# Antibody Fv variants against a PPC domain-containing protein

The target was a PPC domain-containing protein from Candidatus Methanomethylicaceae.

Target sequence: MKSVRTENLIIIRLDEGEEVISSLKAVAKDERINSAVIVSFVGALKHSELIVRKGVEKEIAPHVEAVGNGNLTILNGEPFVHLHVALGNDGGTWVGHLLKGVVDIFCEVAMLPMPFEARRSYDSSLAEKGVTVPFRLELG

Starting Fv and first reference, numbered sequentially along each chain: VH: QITLKESGPTLVKPTQTLTLTCTFSGFGVFTDYSLYSWIRQPPGKALEWLALIDFADGKSNNPSLKSRLTVTKDTSKNQVVLTMTNMDPVDTATYYCARGNYWIPFAYWGQGTLVTVSS VL: DIQMTQSPSSLSTSVGDRVTITCRASQGINDQLAWYQQKPGKAPKLLIYEATTLASGVASRFSGSGSGTDFTFTISSLQPEDVATYFCQQHLGMRFTFGQGTKLEIK

Modelled complex:
């Protein structure tokens, strides 16, 4: 993995065998980023897992082409990567929240850091209605 | 396809501390929203949830046992560990670890390990 | 704590019969209920979550219904391999409780 910080962006190359989510968290810690927009995610994955609908985890073992975007925020003092992807190959197309992605060949990421901390917290209003999670983005 | 295996002592004496380890293997074990739980089942009786730790080190313990239970997670070793203090013969049970997420808490189970508490 | 009352405690019926098991929560849990199958000497297997949703790979003869406090688990046509103990479990919030179980046998 290699990253370069410009005036407004962080450009990241993820290399073969690296894991997307943990790598982006590591960049956030190294660059002291508390919030960012993930403007662009492009590349390929050789092994992936995503949530394709509420609670349903889908494991995709073969190679996929990947595109996505999302954000990086703070949950319990740690980076939380909210990256939705569209993954595709000859066998199908899958869209959802990326849980784990092992890079095939390379992936390229552009993040736009924000000058404030965006936090996620347990949404008490949904808990009172019997919804266990989602984590709500807190703004201000 | 996640697999789980419980390990630890099968016999403990009353008042001793039980330490059980759940070792995970497979793809996507420690990911967003995941929950790691311990459940026990006394012979011929109902299942009882003991404790959990989530992907972000959030914890919850069964209120009737909470002072006796500690759960920890070591992602570098693919392990979740239960510590239960002051064991009593009534704690004799098969102990399971389970992995799920916030929507489906017990999707994957270990095979279980029988722990007998007797002098 | 939310108590789960399951009935009947045991049931004996014939292959091909419709089987119904009920589970009642001591307070409202919306759709936050799961059903498990446990064969002797084995760990529980998830069959249904969120009251009505079949887990991946589970046979279509299994179904669940209900919301709030009253829930029903159904096997539309009992098969020999369905001999097991069945448990309901609520998962509202981060504290989980199980029903007492229903032992299902074939006559």
């Amino acid at each position: 993995m290699k990253s370069v910080r410009t005036e407004n962006l962080i450009i990241i190359r993820l290399d073969e065998g690296e894991e997307v989510i943990s790598s982006l968290k590591a960049v956030a810690k190294d660059e002291r980023i508390n919030s960012a927009v993930i403007v662009s995610f492009v590349g390929a994955l050789k092994h992936s897992e995503l949530i394709v609908r509420k609670g349903v985890e889908k494991e995709i073992a073969p190679h996929v082409e990947a595109v996505g975007n999302g954000n990086l925020t703070i949950l319990n003092g740690e980076p939380f990567v909210h990256l939705h992807v569209a993954l595709g190959n000859d066998g199908g197309t899958w869209v959802g929240h990326l849980l784990k992605g092992v890079v095939d060949i390379f992936c390229e990421v552009a993040m736009l850091p924000m000058p404030f901390e965006a936090r996620r917290s347990y949404d008490s209003s949904l808990a009172e209605k019997g919804v266990t999670v989602p984590f709500r983005l807190e703004l201000g | 396809q996640i697999t789980l295996k419980e390990s630890g002592p099968t016999l403990v004496k009353p008042t001793q501390t039980l330490t059980l380890t759940c070792t995970f293997s497979g793809f996507g074990v420690f990911t967003d929203y995941s929950l790691y739980s311990w459940i026990r089942q006394p012979p011929g009786k109902a299942l009882e949830w003991l404790a959990l730790i989530d992907f972000a080190d959030g914890k919850s313990n069964n209120p009737s046992l909470k002072s006796r239970l500690t759960v920890t997670k070591d992602t570098s070793k693919n392990q979740v560990v239960l510590t239960m203090t002051n064991m009593d013969p009534v704690d004799t049970a098969t102990y399971y670890c389970a992995r799920g997420n916030y929507w489906i808490p017990f999707a994957y189970w270990g095979q279980g390990t029988l722990v007998t508490v007797s002098s | 704590d939310i108590q789960m009352t399951q009935s009947p405690s045991s049931l004996s019926t014939s292959v091909g019969d419709r089987v119904t098991i009920t589970c009642r929560a001591s307070q409202g849990i919306n759709d936050q209920l799961a059903w498990y199958q446990q064969k002797p000497g084995k760990a529980p297997k998830l069959l249904i979550y969120e009251a009505t949703t079949l887990a991946s790979g589970v046979a279509s003869r299994f179904s669940g219904s209900g919301s709030g406090t009253d829930f029903t688990f159904t096997i539309s046509s009992l098969q020999p391999e369905d001999v097991a103990t069945y448990f309901c479990q609520q998962h509202l919030g981060m504290r989980f409780t199980f029903g007492q179980g229903t032992k299902l046998e074939i006559k």

All structures and binding outcomes below came from computation, not experiment.

## Round 1: heavy-chain F27->T and light-chain N30->Q

Heavy-chain F27->T with light-chain N30->Q was predicted to make the Fv bind worse. In CDR-H1, F27 had rested against target strand residues H47, S48, E49, E59, K100 and V102. Threonine kept no stable contact, and the pose shifted. In CDR-L1, Q30 preserved the hydrogen bond to the target K129 backbone, although the pairing left each mutation's effect unresolved.

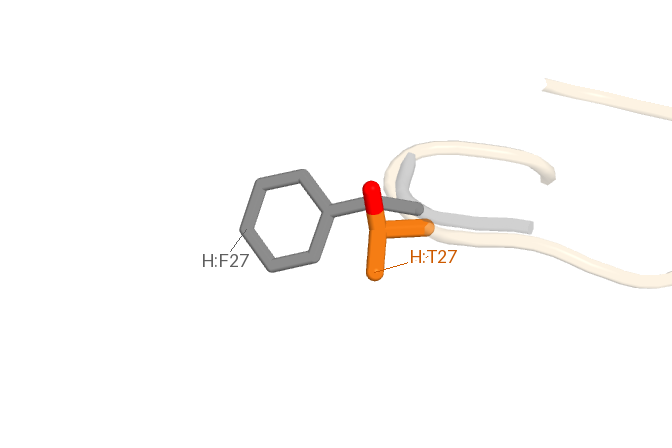
Heavy-chain F27->T, with the old binder overlaid on the new pose: old side chain gray, new orange, and target residues (blue in close-ups) too distant to draw. In every panel, a dashed line is a polar contact in that particular model; the discussion ignores those that don't recur across predictions.

## Round 2: heavy-chain N101->Q

Variant heavy-chain N101->Q was modelled as a compromised binder. This CDR-H3 asparagine had hydrogen-bonded to target E57 and the target G55 backbone. Glutamine only grazed E57, and the salt bridge from heavy-chain R99 to E57 also disappeared. The extra methylene probably put the amide out of register with its partners.

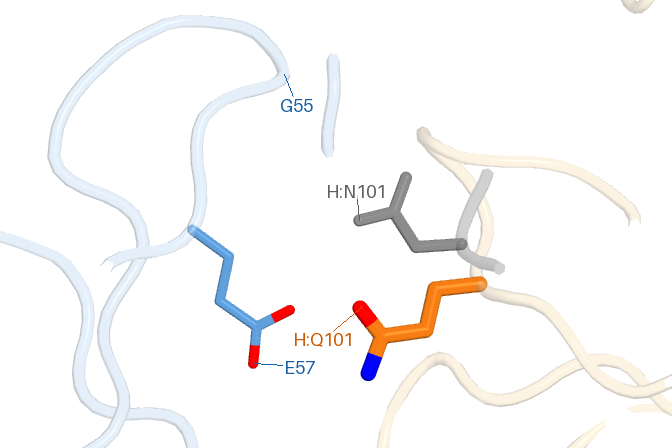
Heavy-chain N101->Q with target G55 and E57.

## Round 3: heavy-chain Y102->W and light-chain N30->G

With heavy-chain Y102->W and light-chain N30->G, binding was expected to be far poorer. Y102 in CDR-H3 had lain against target T132 and F135, while light-chain N30 had bonded to the target K129 backbone. The variant could not be placed reliably, so its contacts offered no explanation.

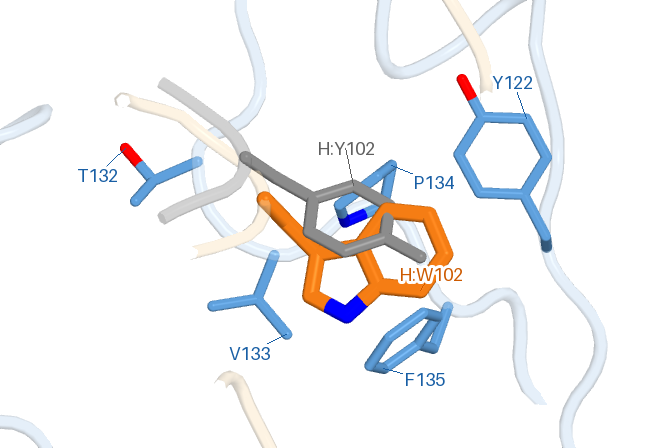
Heavy-chain Y102->W with target Y122, T132, V133, P134 and F135.

## Round 4: heavy-chain T31->M

On its own, heavy-chain T31->M appeared to disfavor predicted binding. Both side chains at this CDR-H1 position touched target L99, but with methionine the pose shifted and heavy-chain F27 lost target H47 and S48. The longer side chain may have fitted only by displacing the loop.

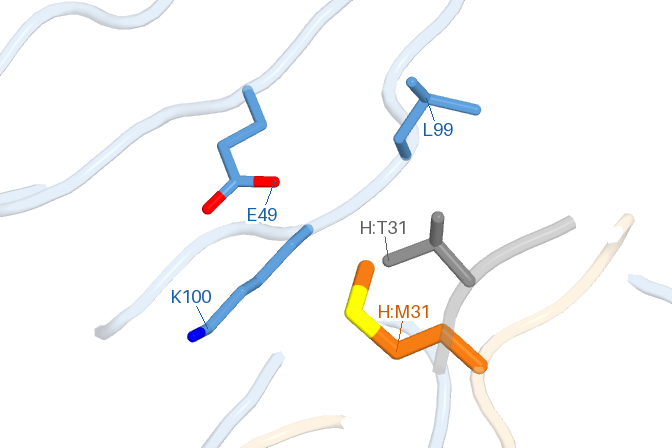
Heavy-chain T31->M with target E49, L99 and K100.

## Round 5: heavy-chain F27->D

Heavy-chain F27->D was predicted to make the Fv bind worse. Aspartate held none of the ring's contacts, and the pose moved. A short side chain probably could not cover that broad strand surface, and a negative charge would also sit poorly near target E49 and E59.

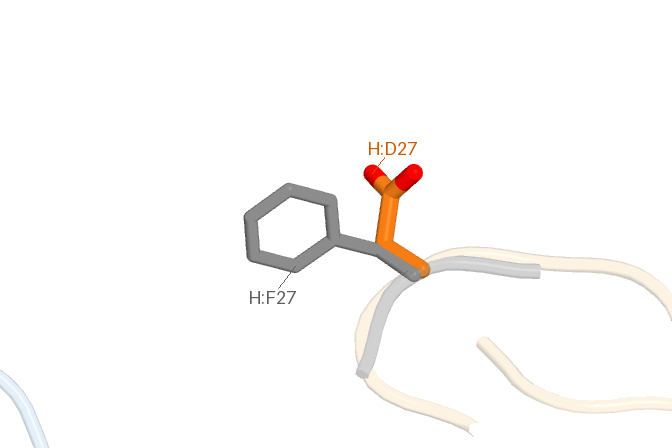
Heavy-chain F27->D, with the old binder overlaid on the new pose and no target residue near enough to draw.

## Round 6: heavy-chain F27->G and light-chain Q32->T

The variant carrying heavy-chain F27->G and light-chain Q32->T was modelled as a compromised binder. Glycine gave up the ring's contacts, threonine lost the faint CDR-L1 contact with target G130 and T132, and the pose shifted. This fitted the need for a large heavy-chain residue 27 suggested by round 5, without isolating either mutation.

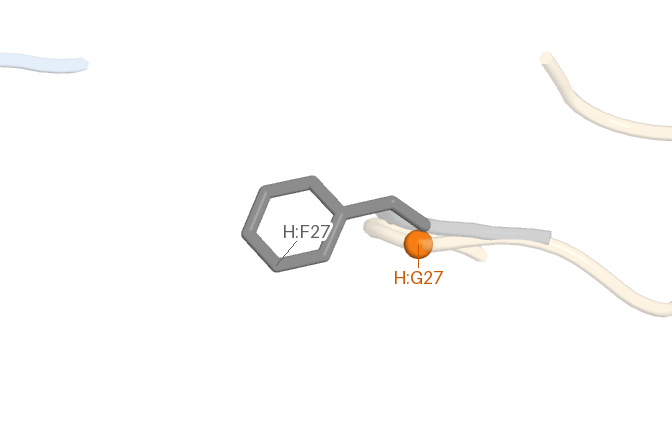
Heavy-chain F27->G, with the old binder overlaid on the new pose and no target residue within drawing range.

## Round 7: heavy-chain R99->N

With heavy-chain R99->N, binding was expected to be far poorer. The CDR-H3 arginine had formed a salt bridge with target E57, which the shorter, neutral asparagine could not replace. The pose shifted and heavy-chain F27 lost part of its packing, suggesting that the charge pair helped anchor the Fv.

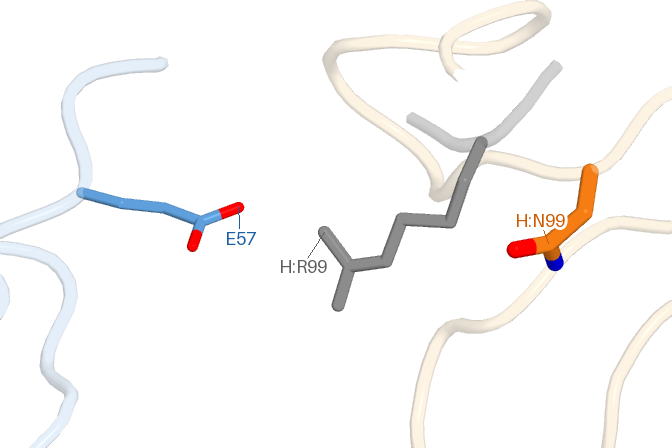
Heavy-chain R99->N with target E57.

## Round 8: heavy-chain Y102->Q

Taken alone, heavy-chain Y102->Q appeared binding-neutral in the predictions and was not kept. Glutamine stayed against target F135 but let go of target T132. An aromatic ring therefore seemed dispensable here, perhaps because glutamine's methylenes supplied enough packing.

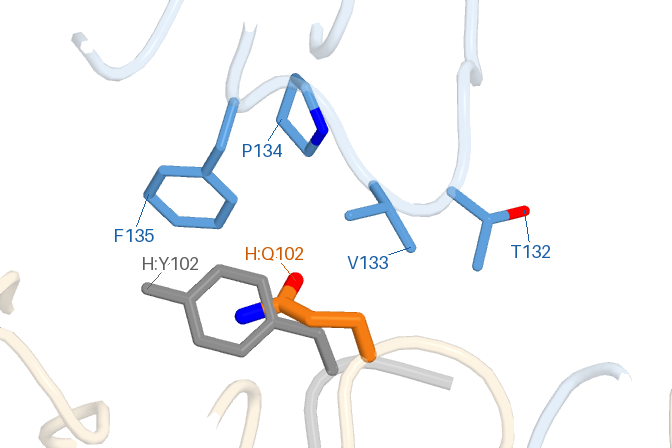
Heavy-chain Y102->Q with target T132, V133, P134 and F135.

## Round 9: light-chain Q32->Y

Light-chain Q32->Y was predicted to leave binding about the same. Glutamine had only brushed target G130 and T132, whereas tyrosine settled against G130. Covering a loop glycine apparently added little, and the starting Fv remained the reference.

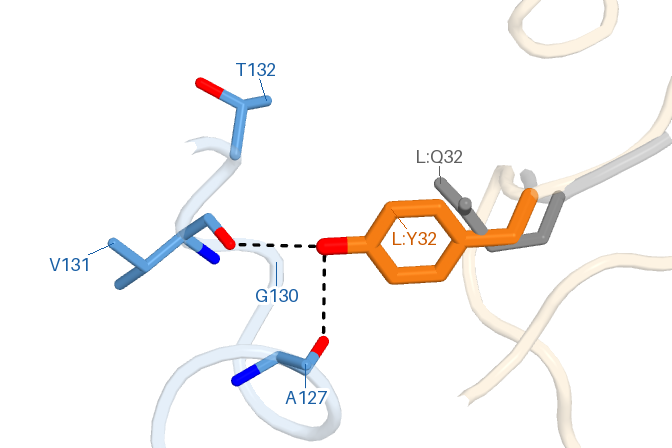
Light-chain Q32->Y with target A127, G130, V131 and T132.

## Round 10: heavy-chain D32->Y and I104->L

The variant with heavy-chain D32->Y and I104->L was modelled as a severely compromised binder. D32 in CDR-H1 had hydrogen-bonded to target H97 and nestled against target F80 and L99, while I104 in CDR-H3 had skimmed target G55. The Fv adopted a different pose in which neither replacement held a contact. Tyrosine may have been too bulky, but it was not tested alone.

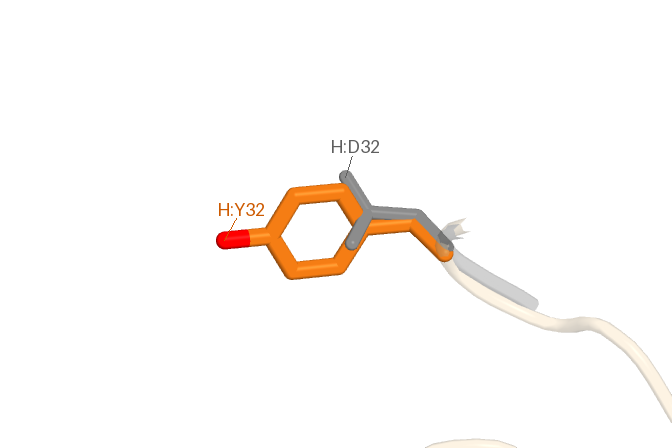
Heavy-chain D32->Y, with the old binder overlaid on the new pose and no target residue close enough to show.

## Round 11: heavy-chain N101->H and light-chain E50->Q

With heavy-chain N101->H and light-chain E50->Q, binding was expected to be far poorer. Histidine kept the hydrogen bond to target E57 but not the one to the target G55 backbone. In CDR-L2, glutamine touched G55 but lacked glutamate's salt bridge to target K54. Either loss on this target loop could have contributed.

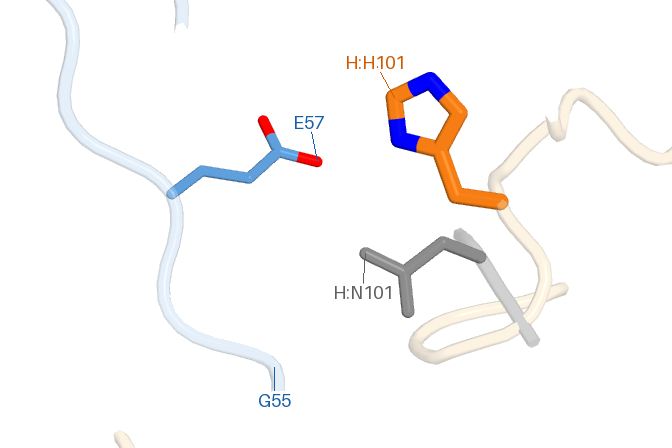
Heavy-chain N101->H with target G55 and E57.

## Round 12: heavy-chain F55->V

By itself, heavy-chain F55->V appeared to strongly disfavor predicted binding. The CDR-H2 phenylalanine had occupied a hydrophobic patch formed by target L75, F80 and F135. No reliable pose emerged with valine, which is also nonpolar but was presumably too small to span the patch.

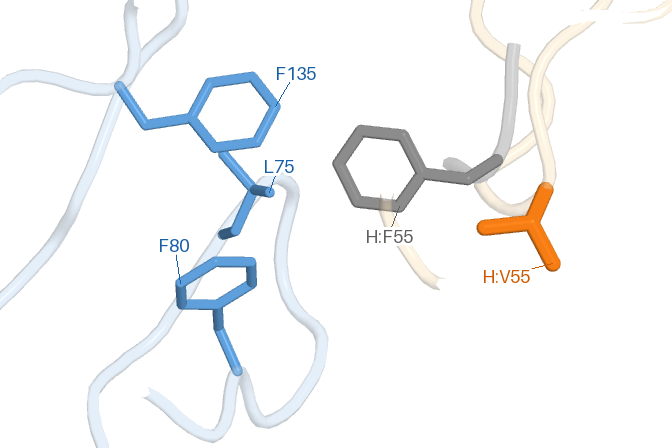
Heavy-chain F55->V with target L75, F80 and F135.

## Round 13: light-chain Y49->L

Light-chain Y49->L was predicted to make the Fv bind better, and this variant became the reference. The framework tyrosine had only grazed target V56, and leucine made no lasting target contact. Elsewhere, heavy-chain N101 and I104 gained packing against target G55 and V56, respectively, while heavy-chain D32 lost its hydrogen bond to target H97. The benefit was probably indirect, with the smaller residue letting CDR-H3 settle closer.

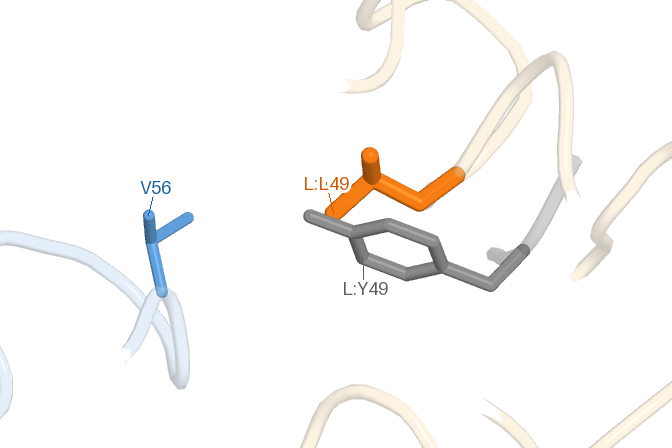
Light-chain Y49->L with target V56.

## Round 14: light-chain E50->I

Variant light-chain E50->I was modelled as a weaker binder than the new reference. Glutamate had both lain against target K54 and formed a salt bridge with it, whereas isoleucine kept only the packing. Heavy-chain N101 also lost its packing against target G55. Nonpolar contact with the lysine seemed a poor substitute for charge pairing.

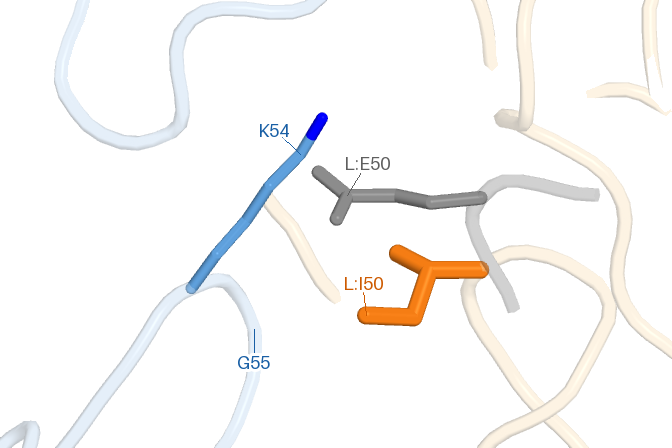
Light-chain E50->I with target K54 and G55.

## Round 15: light-chain L92->F

With light-chain L92->F, binding was expected to be better, and the mutation joined Y49->L in the reference. Both side chains at this CDR-L3 position leaned on target K129 and G130, at the end of a helix. Heavy-chain D32 meanwhile traded a salt bridge with target K25 for its earlier hydrogen bond to target H97. The ring may have covered the helix end more fully, but the contacts did not clearly explain the gain.

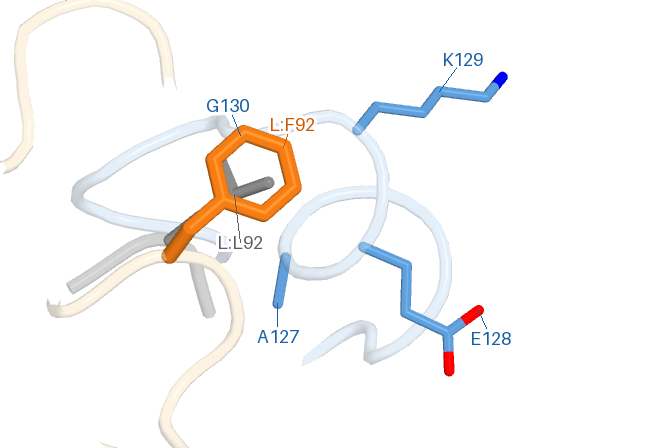
Light-chain L92->F with target A127, E128, K129 and G130.

## Round 16: heavy-chain R99->E

On its own, heavy-chain R99->E appeared to strongly disfavor computed binding. Glutamate lost the salt bridge to target E57 and may have been repelled by it. Together with the neutral replacement in round 7, this pointed to a need for a long, positively charged side chain.

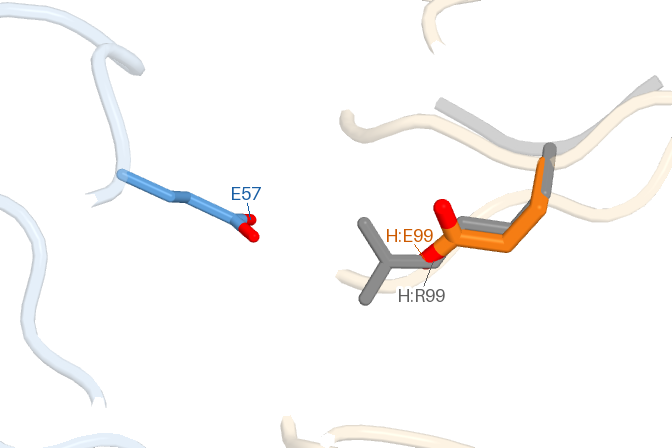
Heavy-chain R99->E with target E57.

## Round 17: heavy-chain G58->N and S60->H

Heavy-chain G58->N with S60->H was predicted to make the Fv bind better, and both were kept. Neither CDR-H2 position had made a stable target contact before. Asparagine now hydrogen-bonded to target N76, and both new side chains rested against target Y122. The wider interface plausibly explained the gain, though neither mutation could be credited separately.

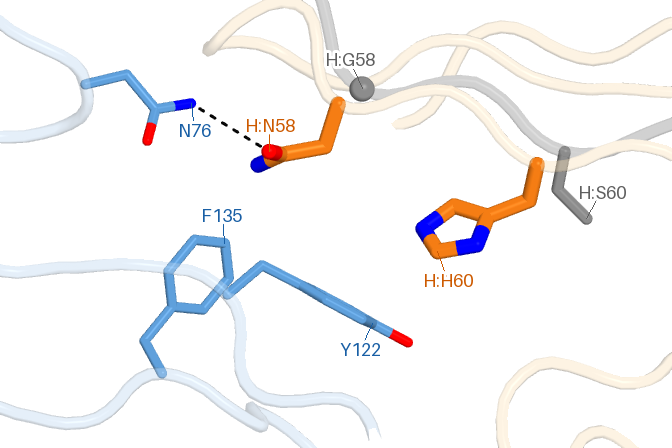
Heavy-chain G58->N and S60->H with target N76, Y122 and F135.

## Final design: light-chain Y49->L and L92->F, heavy-chain G58->N and S60->H

The best design carried these four mutations. Its predicted binding ranked far above that of the starting Fv, and its interface was modelled with confidence.

Final sequence: VH: QITLKESGPTLVKPTQTLTLTCTFSGFGVFTDYSLYSWIRQPPGKALEWLALIDFADNKHNNPSLKSRLTVTKDTSKNQVVLTMTNMDPVDTATYYCARGNYWIPFAYWGQGTLVTVSS VL: DIQMTQSPSSLSTSVGDRVTITCRASQGINDQLAWYQQKPGKAPKLLILEATTLASGVASRFSGSGSGTDFTFTISSLQPEDVATYFCQQHFGMRFTFGQGTKLEIK

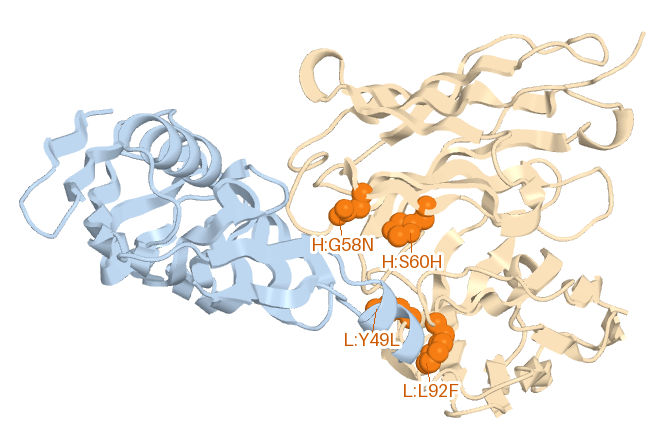
The final complex, with the target pale blue, the binder pale orange and side chains that differ from the start as orange spheres.

## What this target wants from a binder

The predictions favored large aromatic side chains at heavy-chain F27, across the target strands bearing H47 and K100, and at heavy-chain F55, on target L75, F80 and F135. They also favored complementary charges, with heavy-chain R99 facing target E57 and light-chain E50 facing target K54. Short polar side chains suited heavy-chain N101 and T31, and possibly D32.

Gains came around that core, from leucine at light-chain 49, phenylalanine at light-chain 92, and the heavy-chain N58 and H60 pair reaching target N76 and Y122. Heavy-chain 102 tolerated glutamine, and light-chain 32 tolerated tyrosine.

The predictions argued against shrinking either heavy-chain phenylalanine, removing either charge pair, or lengthening the side chains at heavy-chain 31 and 101.